Scientist: The target is the nucleoid-associated protein RPD_0086 from Rhodopseudomonas palustris: MADFLGMMKQAAQLQSKMKAMQAELDQIEVEGSSGGGLVQVRMSAKMEVRGVSIDPSLLKPDEGGVLEDLLVAAHADAHRKAEAAMQEKMQALTGGLGLPPGLGLG

The starting antibody Fv is: VH: QVQLVQSGAEVKKPGASVKVSCKASGYDFTLHYMHWVRQAPGQGLEWMGRIYPDDGETKYAPRLQDRVTMTRDTSTSTVYMELSSLRSEDTAVYYCARDGTDLVIAYWGQGTTVTVSS VL: DVVMTQSPLSLPVTLGQPASISCKSSQSAQEFLGNLELHWFQQRPGQSPRRLIYKVSNRSSGVPDRFSGSGSGTDFTLKISRVEAEDVGVYYCMQRNGTLYTFGQGTRLEIK

Modelled complex:
């Protein structure tokens, strides 16, 4: 009985920490850029795009292909940074709970 | 706790260069932009530039871009700002400052006084 | 180039009275989620700056609720509902446009 209640308490603590982490990830913003800053993508650590900034020099009919390439590059840069931020918070969660090695959070 | 500790005061002659350091601790150094902001005696704040420590990407204020270089050393969690061709008007307190998770400057170093005099 | 104009440059205020600081930009700042990237910093005598307000109206952690920010377009205001002695210092607005950042010239708040 004591081992079962201890496991239930640990499970509740994990669930509470995961909720708090989701809220933290939502509040962490990253910024990807391309073309030396001509295109910027803001993204949360939950991988939600929060905004895009495009230099007016790219808003011409014959610049469409360059704009598309720079958008893909800026988004990839933002995604990489968001993954790094999420990995940091996931590592803090697993270390803070004392979970056994190999317990899947993936 | 986030800490930004800057190198000590410097006295330089016109035409020389200065390199100020900012050692970061208490967070993942690579995940946040670091800015440099200076303040001449009795004057306001002037943004100089920023660096992303992960890949070393920089952006500089146009007025300074010919003379300022920002670098970092991820092994020591340290950002550097070098200003060349110093003039007397470069006399100032130089601050490093880190973005918050909201992408807005939130944490400041103690400042480094650079004096340029003949 | 963006120019940030603060007024007044010097603001003597009686303890317990409200204070208001204006910041006007020469051009609209970049917007994300419909809000201008306009922020406020405080520098007490002999200290490094500290952030008060970010993204127009959000108070930074540890900033008393007597500080508030508002504004839109090119015109922004920092208000202190009741000035206290610890509020003495210089207040700066800052605007972000793309990858460039510009501070206002500062407003010195003094107790008269």
């Amino acid at each position: 009985m004591a081992d079962f209640l201890g496991m239930m308490k640990q499970a509740a603590q994990l669930q509470s920490k995961m909720k708090a982490m989701q809220a933290e990830l939502d509040q962490i913003e990253v910024e990807g850029s391309s073309g030396g800053g001509l295109v910027q993508v803001r993204m949360s650590a939950k991988m939600e795009v929060r905004g895009v900034s495009i230099d007016p020099s790219l808003l011409k009919p014959d610049e469409g292909g360059v704009l598309e390439d720079l958008l893909v590059a800026a988004h990839a840069d933002a995604h990489r940074k968001a993954e790094a931020a999420m990995q940091e918070k996931m590592q803090a969660l697993t270390g803070g709970l004392g979970l056994p090695p190999g317990l899947g959070l993936g | 706790q986030v800490q930004l500790v800057q190198s000590g005061a410097e006295v330089k002659k016109p035409g020389a260069s200065v390199k100020v350091s900012c050692k970061a601790s208490g967070y993942d150094f690579t995940l946040h932009y670091m800015h440099w902001v200076r303040q001449a005696p009795g004057q306001g704040l002037e943004w100089m530039g920023r660096i992303y420590p992960d890949d070393g990407e920089t952006k500089y204020a146009p007025r300074l871009q010919d003379r300022v270089t920002m670098t970092r050393d991820t092994s020591t969690s340290t950002v550097y700002m070098e200003l060349s061709s110093l003039r007397s008007e470069d006399t100032a307190v130089y601050y490093c400052a880190r973005d918050g998770t909201d992408l807005v400057i939130a944490y400041w170093g103690q400042g480094t006084t650079v004096t340029v005099s003949s | 180039d963006v120019v940030m104009t603060q007024s007044p440059l010097s603001l003597p205020v009686t303890l317990g009275q409200p204070a208001s600081i204006s910041c006007k930009s020469s051009q609209s700042a970049q917007e994300f989620l419909g809000n201008l990237e306009l922020h406020w910093f405080q520098q007490r005598p002999g200290q490094s700056p500290r952030r008060l307000i970010y993204k127009v109206s959000n108070r930074s952690s540890g900033v008393p609720d007597r500080f508030s920010g508002s504004g839109s377009g090119t015109d922004f205001t920092l208000k202190i509902s009741r000035v206290e002695a610890e509020d003495v210092g210089v207040y700066y607005c800052m605007q972000r446009n793309g990858t460039l950042y510009t501070f206002g010239q500062g407003t010195r708040l003094e107790i008269k």

Colleague: All structures and outcomes here are computed predictions, plausible but untested by experiment.

Scientist: Numbering each chain sequentially, with H: for heavy, L: for light and no prefix for the target, how does H:L31S stack up against the start?

Colleague: Far behind it in predicted binding. This CDR-H1 leucine rests against A84 and E88 on a target helix. With serine, no reliable pose emerges, suggesting that the starting design depends on that nonpolar contact.

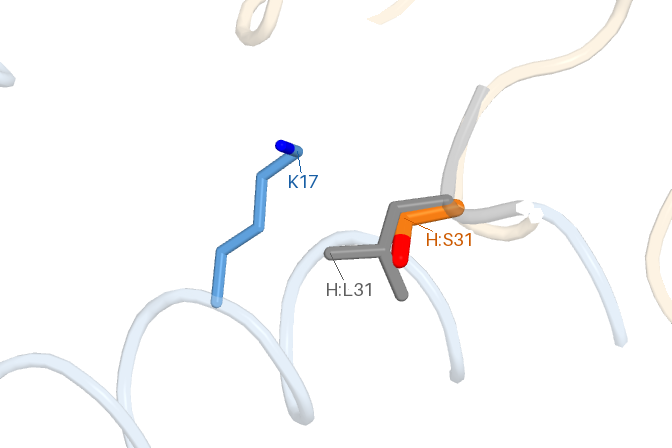
H:L31S near target K17, with the old binder overlaid on the new pose; old side chains are gray, new ones orange and target residues blue. The close-ups each come from a single predicted structure, whose polar contacts are dashed; some don't hold up in repeat predictions, and the text doesn't count them.

Scientist: Is H:L31K+H:Y52V predicted to strengthen or weaken binding?

Colleague: To weaken it greatly. It replaces both that leucine and the CDR-H2 tyrosine lying against K81. Lost helix packing may be responsible, but the pose is uncertain and the edits cannot be separated.

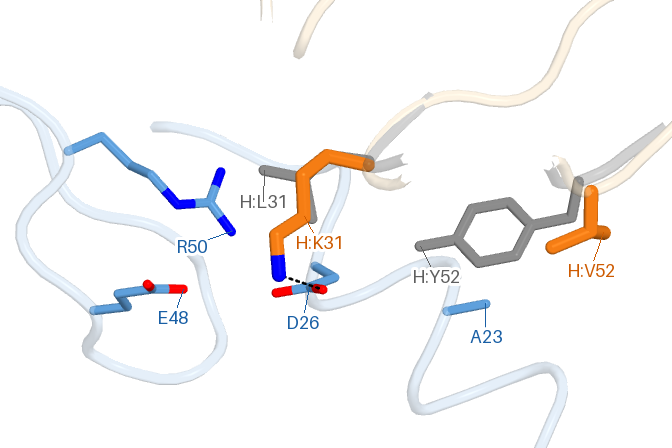
H:L31K+H:Y52V with target A23, D26, E48 and R50, the old binder overlaid on the new pose.

Scientist: Does binding get worse or better with H:T101N+L:T99L?

Colleague: Much worse, the prediction says. H:T101 in CDR-H3 touches I28 and pairs its backbone with that of E29, while L:T99 in CDR-L3 grazes G37 and Q40. The variant has no dependable pose to explain the drop.

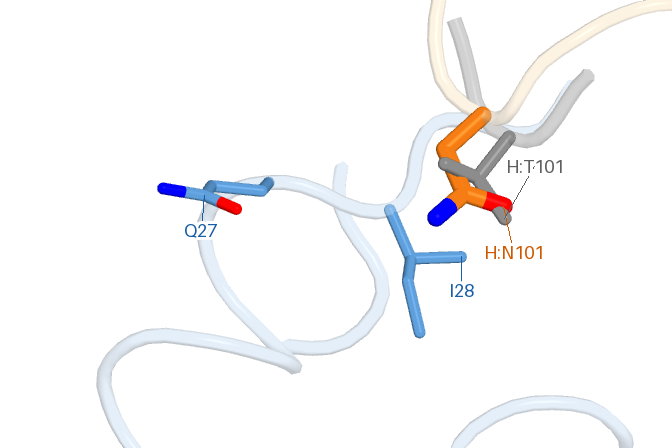
H:T101N with target Q27 and I28.

Scientist: Is H:D54E+H:L103H deleterious to binding?

Colleague: Yes, severely, as modelled. H:D54 forms a salt bridge with R80, and H:L103 lies across strand residues E29, V30, E31 and R42. A longer acid or a polar ring might fit poorly, though the new contacts are uncertain.

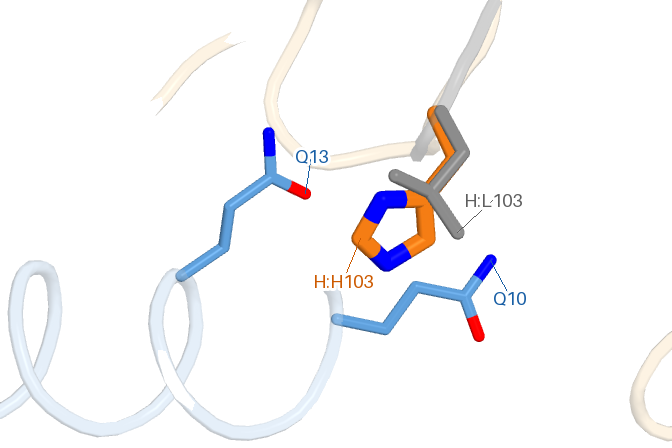
H:L103H with target Q10 and Q13, the old binder overlaid on the new pose.

Scientist: How does L:G98R+L:T99L stack up against the running best, still the start?

Colleague: Ahead in predicted binding, so both edits carry forward. Glycine only skims Q40, whereas arginine reaches a salt bridge with D55 and a hydrogen bond to S53. The leucine settles against G37. CDR-L3 seems to gain a hold on the target's loops, although H:L103 loses contact with E31.

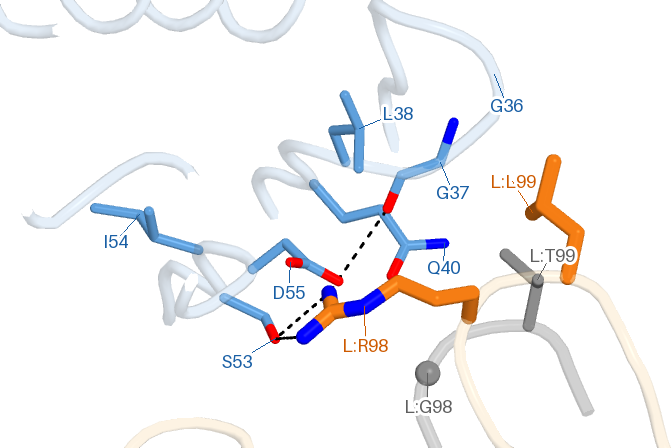
L:G98R+L:T99L with target G37, Q40, S53 and D55.

Scientist: Is H:T101N+L:E37D predicted to strengthen or weaken binding?

Colleague: Neither; it stays about the same. Asparagine keeps the I28 and E29 contacts but drops the hydrogen bond that threonine now makes to the Q27 backbone. The shorter acid, L:D37, still reaches R42.

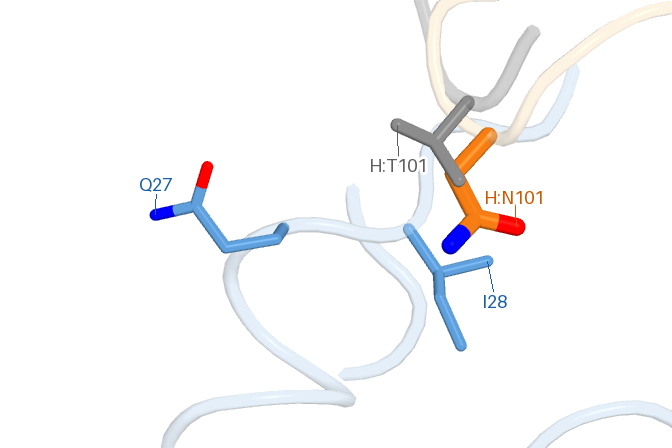
H:T101N beside target Q27 and I28.

Scientist: Does binding get worse or better with H:L31S+H:T101N+L:Q30E?

Colleague: Worse, by prediction. Serine gives up the leucine's packing, currently against A85 and E88, and asparagine again loses the Q27 bond. L:E30 preserves the hydrogen bonds to Q40 and S53. Reduced helix contact may contribute, but no edit is isolated.

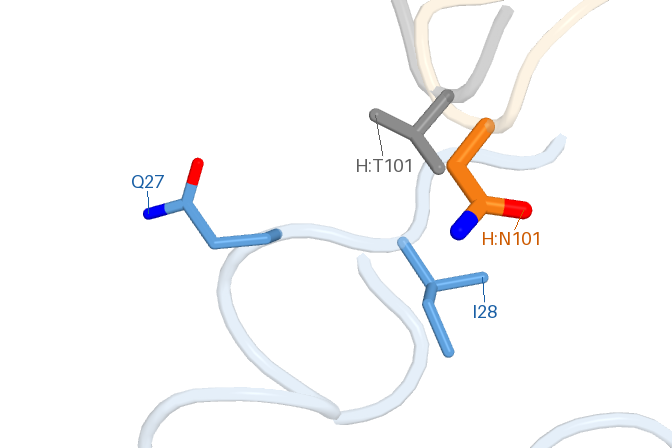
Target Q27 and I28 around H:T101N.

Scientist: Is H:L31S+L:Q30E+L:L33N deleterious?

Colleague: No, it is predicted to be neutral. Serine only brushes the helix, and neither new light-chain residue holds a steady contact. H:R50 loses its salt bridge to E31, while H:E57 gains one to K81 and hydrogen bonds appear elsewhere. These may compensate, so the need for H:L31 seems to depend on context.

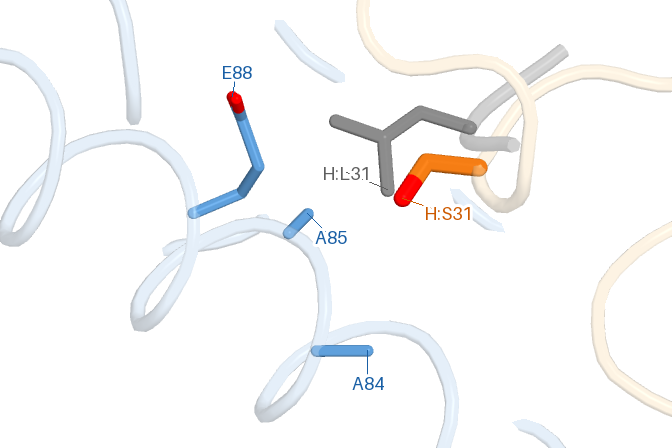
H:L31S with target A84, A85 and E88.

Scientist: How does H:T101N alone compare with the running best?

Colleague: Slightly ahead in the prediction, and it is kept. The I28 packing and backbone pairing with E29 persist, while the Q27 bond goes. The contacts do not explain this small gain.

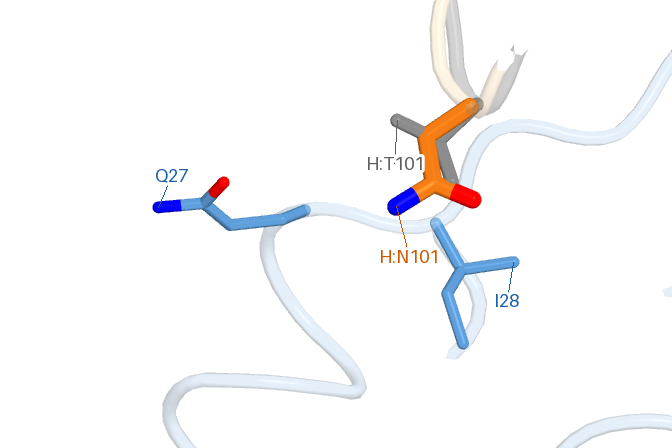
H:T101N next to target Q27 and I28.

Scientist: Is H:L31Y expected to strengthen or weaken binding?

Colleague: Neither, so leucine stays. Tyrosine extends the packing to I28 and K89 and hydrogen-bonds to E88 and the A85 backbone. However, H:N101 loses its hold on I28 and E29, so the larger ring may simply trade one attachment for another.

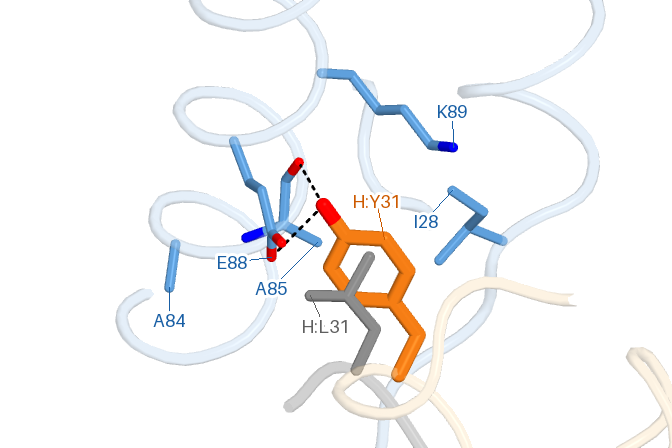
H:L31Y with target I28, A85, E88 and K89.

Scientist: Does binding get worse or better with L:R96N?

Colleague: It is predicted to get far worse. The arginine forms a salt bridge with E31, despite sitting near the positive R42. Short, neutral asparagine yields no trustworthy pose, which suggests that this charge pair anchors the binder.

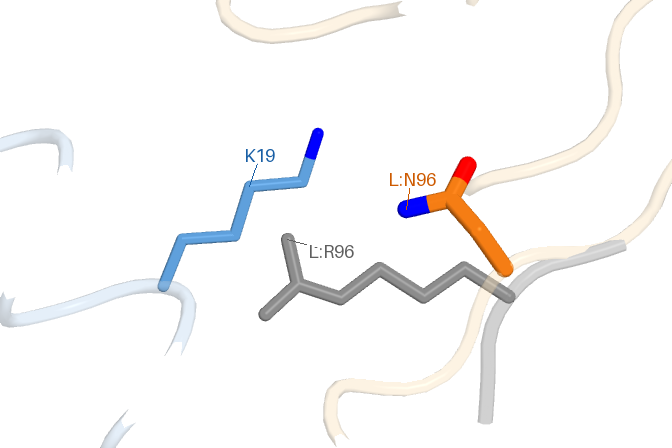
L:R96N with target K19, the old binder overlaid on the new pose.

Scientist: Is H:D28W deleterious?

Colleague: No, it is neutral as modelled. The aspartate pairs with K89 but lies near the acids E24 and E88. Tryptophan keeps the E88 packing and removes both attraction and repulsion, which may cancel.

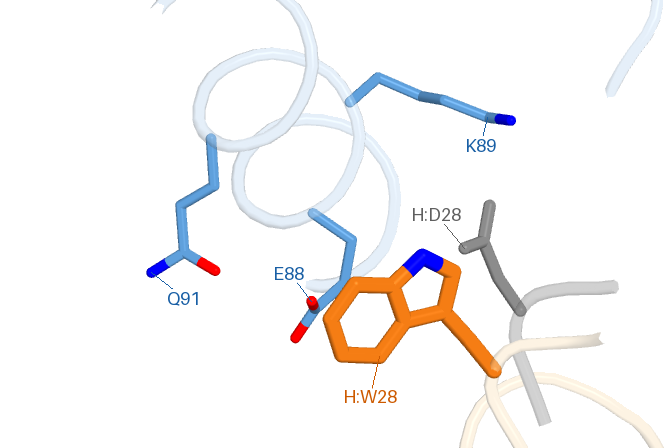
H:D28W with target E88, K89 and Q91.

Scientist: How does H:D28H+H:D54Y stack up against the running best?

Colleague: Roughly level in predicted binding. Histidine hydrogen-bonds to E88 and leans against K89. Tyrosine exchanges the R80 salt bridge for packing against R80 and A84, and H:R50 loses its bridge to E31. Gains and losses appear to balance.

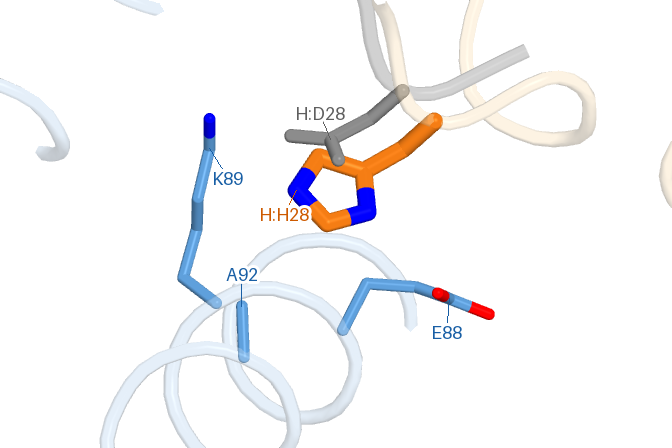
H:D28H with target E88, K89 and A92.

Scientist: Is H:E57R+H:L103R predicted to strengthen or weaken binding?

Colleague: To weaken it sharply. H:E57 pairs with K81, and H:L103 covers E29, V30 and R42. Both edits would put positive charge beside a basic target residue, so repulsion is plausible, though there is no reliable pose to show it.

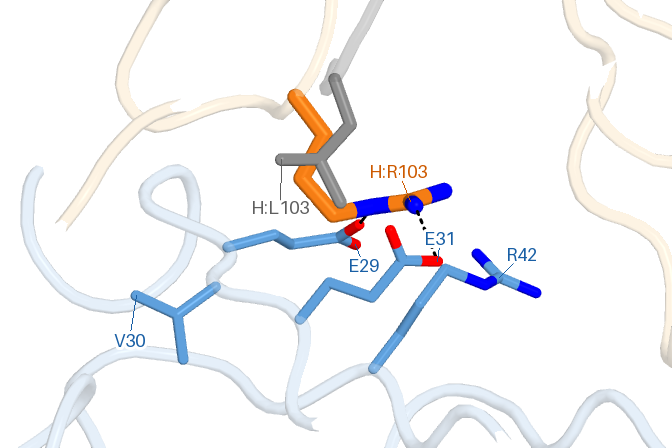
H:L103R with target E29, V30, E31 and R42.

Scientist: Does binding get worse or better with H:N101L+L:Q30H?

Colleague: Worse, as computed. Leucine still touches I28, but the backbone pairing with E29 disappears. Histidine keeps the hydrogen bond to S53 and loses the one to Q40, and L:R98 no longer bridges to D55. Extra CDR-L1 packing apparently cannot replace these polar links.

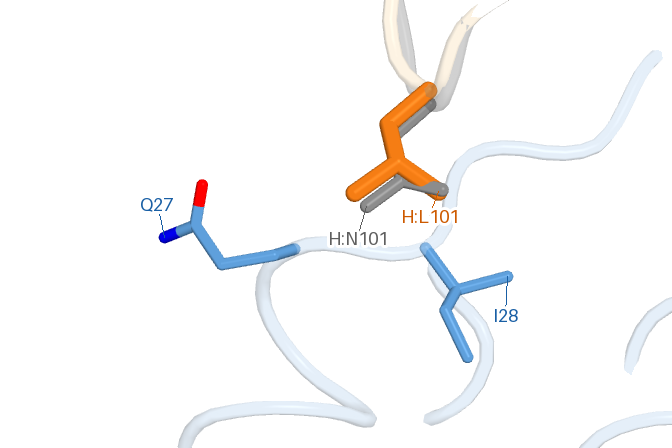
H:N101L with target Q27 and I28.

Scientist: Is H:D28T+L:L33G+L:E37D deleterious?

Colleague: No, it is predicted to be advantageous, and it becomes the running best. Threonine gives up the K89 salt bridge but replaces repulsion from E88 with a hydrogen bond. Glycine removes a leucine that hardly reaches R50, and L:D37 keeps the R42 bridge.

Elsewhere, L:F32 adds contact with G51, H:L103 regains E31 and L:E31 bonds to S53, while L:Q30 loses its hydrogen bonds. Charge relief and a resettled CDR-L1 could both help, but the credit belongs to the group.

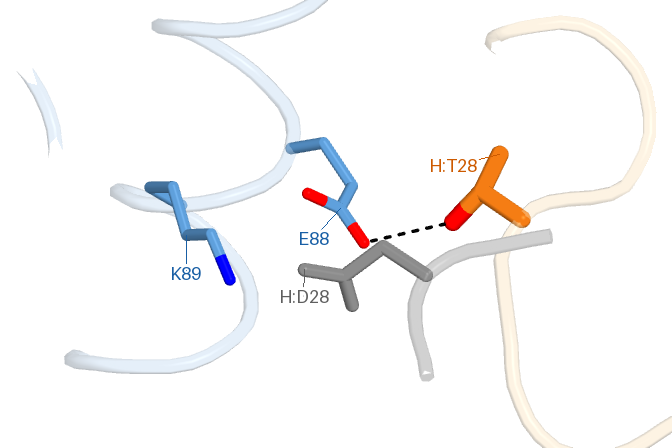
H:D28T with target E88 and K89.

Scientist: How does H:A106L+L:E31Y+L:N35E compare with the running best?

Colleague: About level in predicted binding, and it is not kept. Heavy position 106 has no steady target contact either way. Tyrosine loses the S53 bond, which L:Q30 picks up. Where L:N35 only grazes R50, glutamate bridges to R42 but approaches the acidic E29, perhaps offsetting the gain.

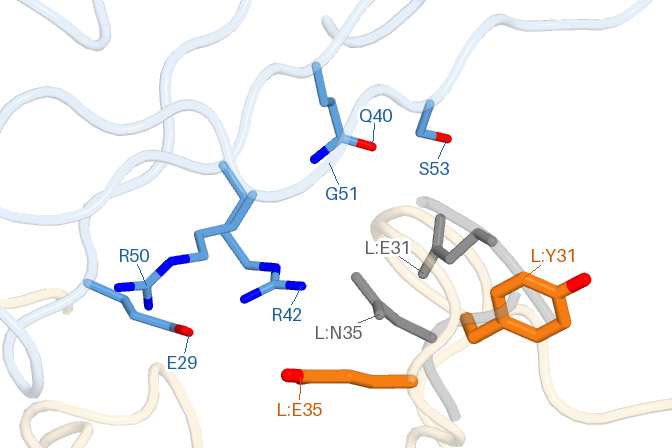
L:N35E+L:E31Y with target E29, R42, R50 and S53.

Scientist: Is L:E31Y+L:R96K+L:L99I predicted to strengthen or weaken binding?

Colleague: To weaken it. Tyrosine again loses the S53 bond, while isoleucine sits against Q40 as leucine does. Lysine keeps the E31 salt bridge but lacks arginine's hydrogen bond to Q40. Arginine's broader bonding group may matter, although the edits are not separated here.

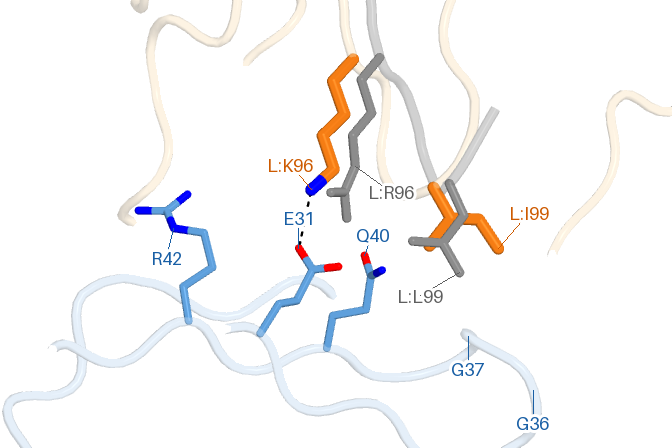
L:L99I+L:R96K with target E31, G37, Q40 and R42.

Scientist: Which design ranks best overall?

Colleague: The one carrying H:D28T+H:T101N+L:L33G+L:E37D+L:G98R+L:T99L. Its predicted binding is far better than that of the start, with moderate confidence in the interface.

Its sequence is: VH: QVQLVQSGAEVKKPGASVKVSCKASGYTFTLHYMHWVRQAPGQGLEWMGRIYPDDGETKYAPRLQDRVTMTRDTSTSTVYMELSSLRSEDTAVYYCARDGNDLVIAYWGQGTTVTVSS VL: DVVMTQSPLSLPVTLGQPASISCKSSQSAQEFGGNLDLHWFQQRPGQSPRRLIYKVSNRSSGVPDRFSGSGSGTDFTLKISRVEAEDVGVYYCMQRNRLLYTFGQGTRLEIK

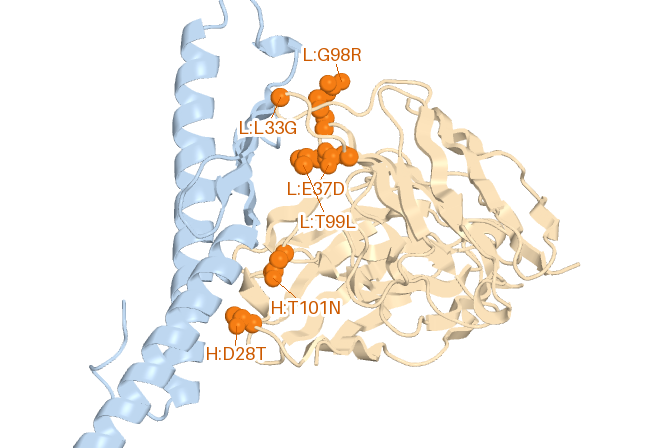
The final complex, with the target pale blue, the binder pale orange and side chains that differ from the start as orange spheres.

Scientist: What does this target want from a binder?

Colleague: The predictions favor nonpolar packing on its strands, surrounded by matched charges. H:L103 covers E29 to E31 and R42, and aromatic L:F32 spans Q40 to R42 and G51 to S53. A small polar residue at heavy position 101 suits the backbone pairing with E29, with asparagine slightly preferred.

Target acids meet basic side chains: L:R96 and H:R50 at E31, L:K55 at E29, and L:R98 at D55, with neighboring L:L99 against Q40. Of these, L:R96 has the clearest individual support. Target arginines meet acids: L:D37 at R42, and H:D54 and H:D55 at R80. Along the helix, the favored arrangement has H:Y52 against K81, leucine or tyrosine at heavy position 31, and neutral H:T28 bonding to E88, though removing the charge there is not enough by itself.

The predictions argue against removing the charge of L:R96 or, in most settings tried, shrinking H:L31. More tentatively, since those edits come in combinations, they disfavor polar or basic replacements for H:L103 and leucine at heavy position 101. Added contacts seem to offer little when they displace existing ones.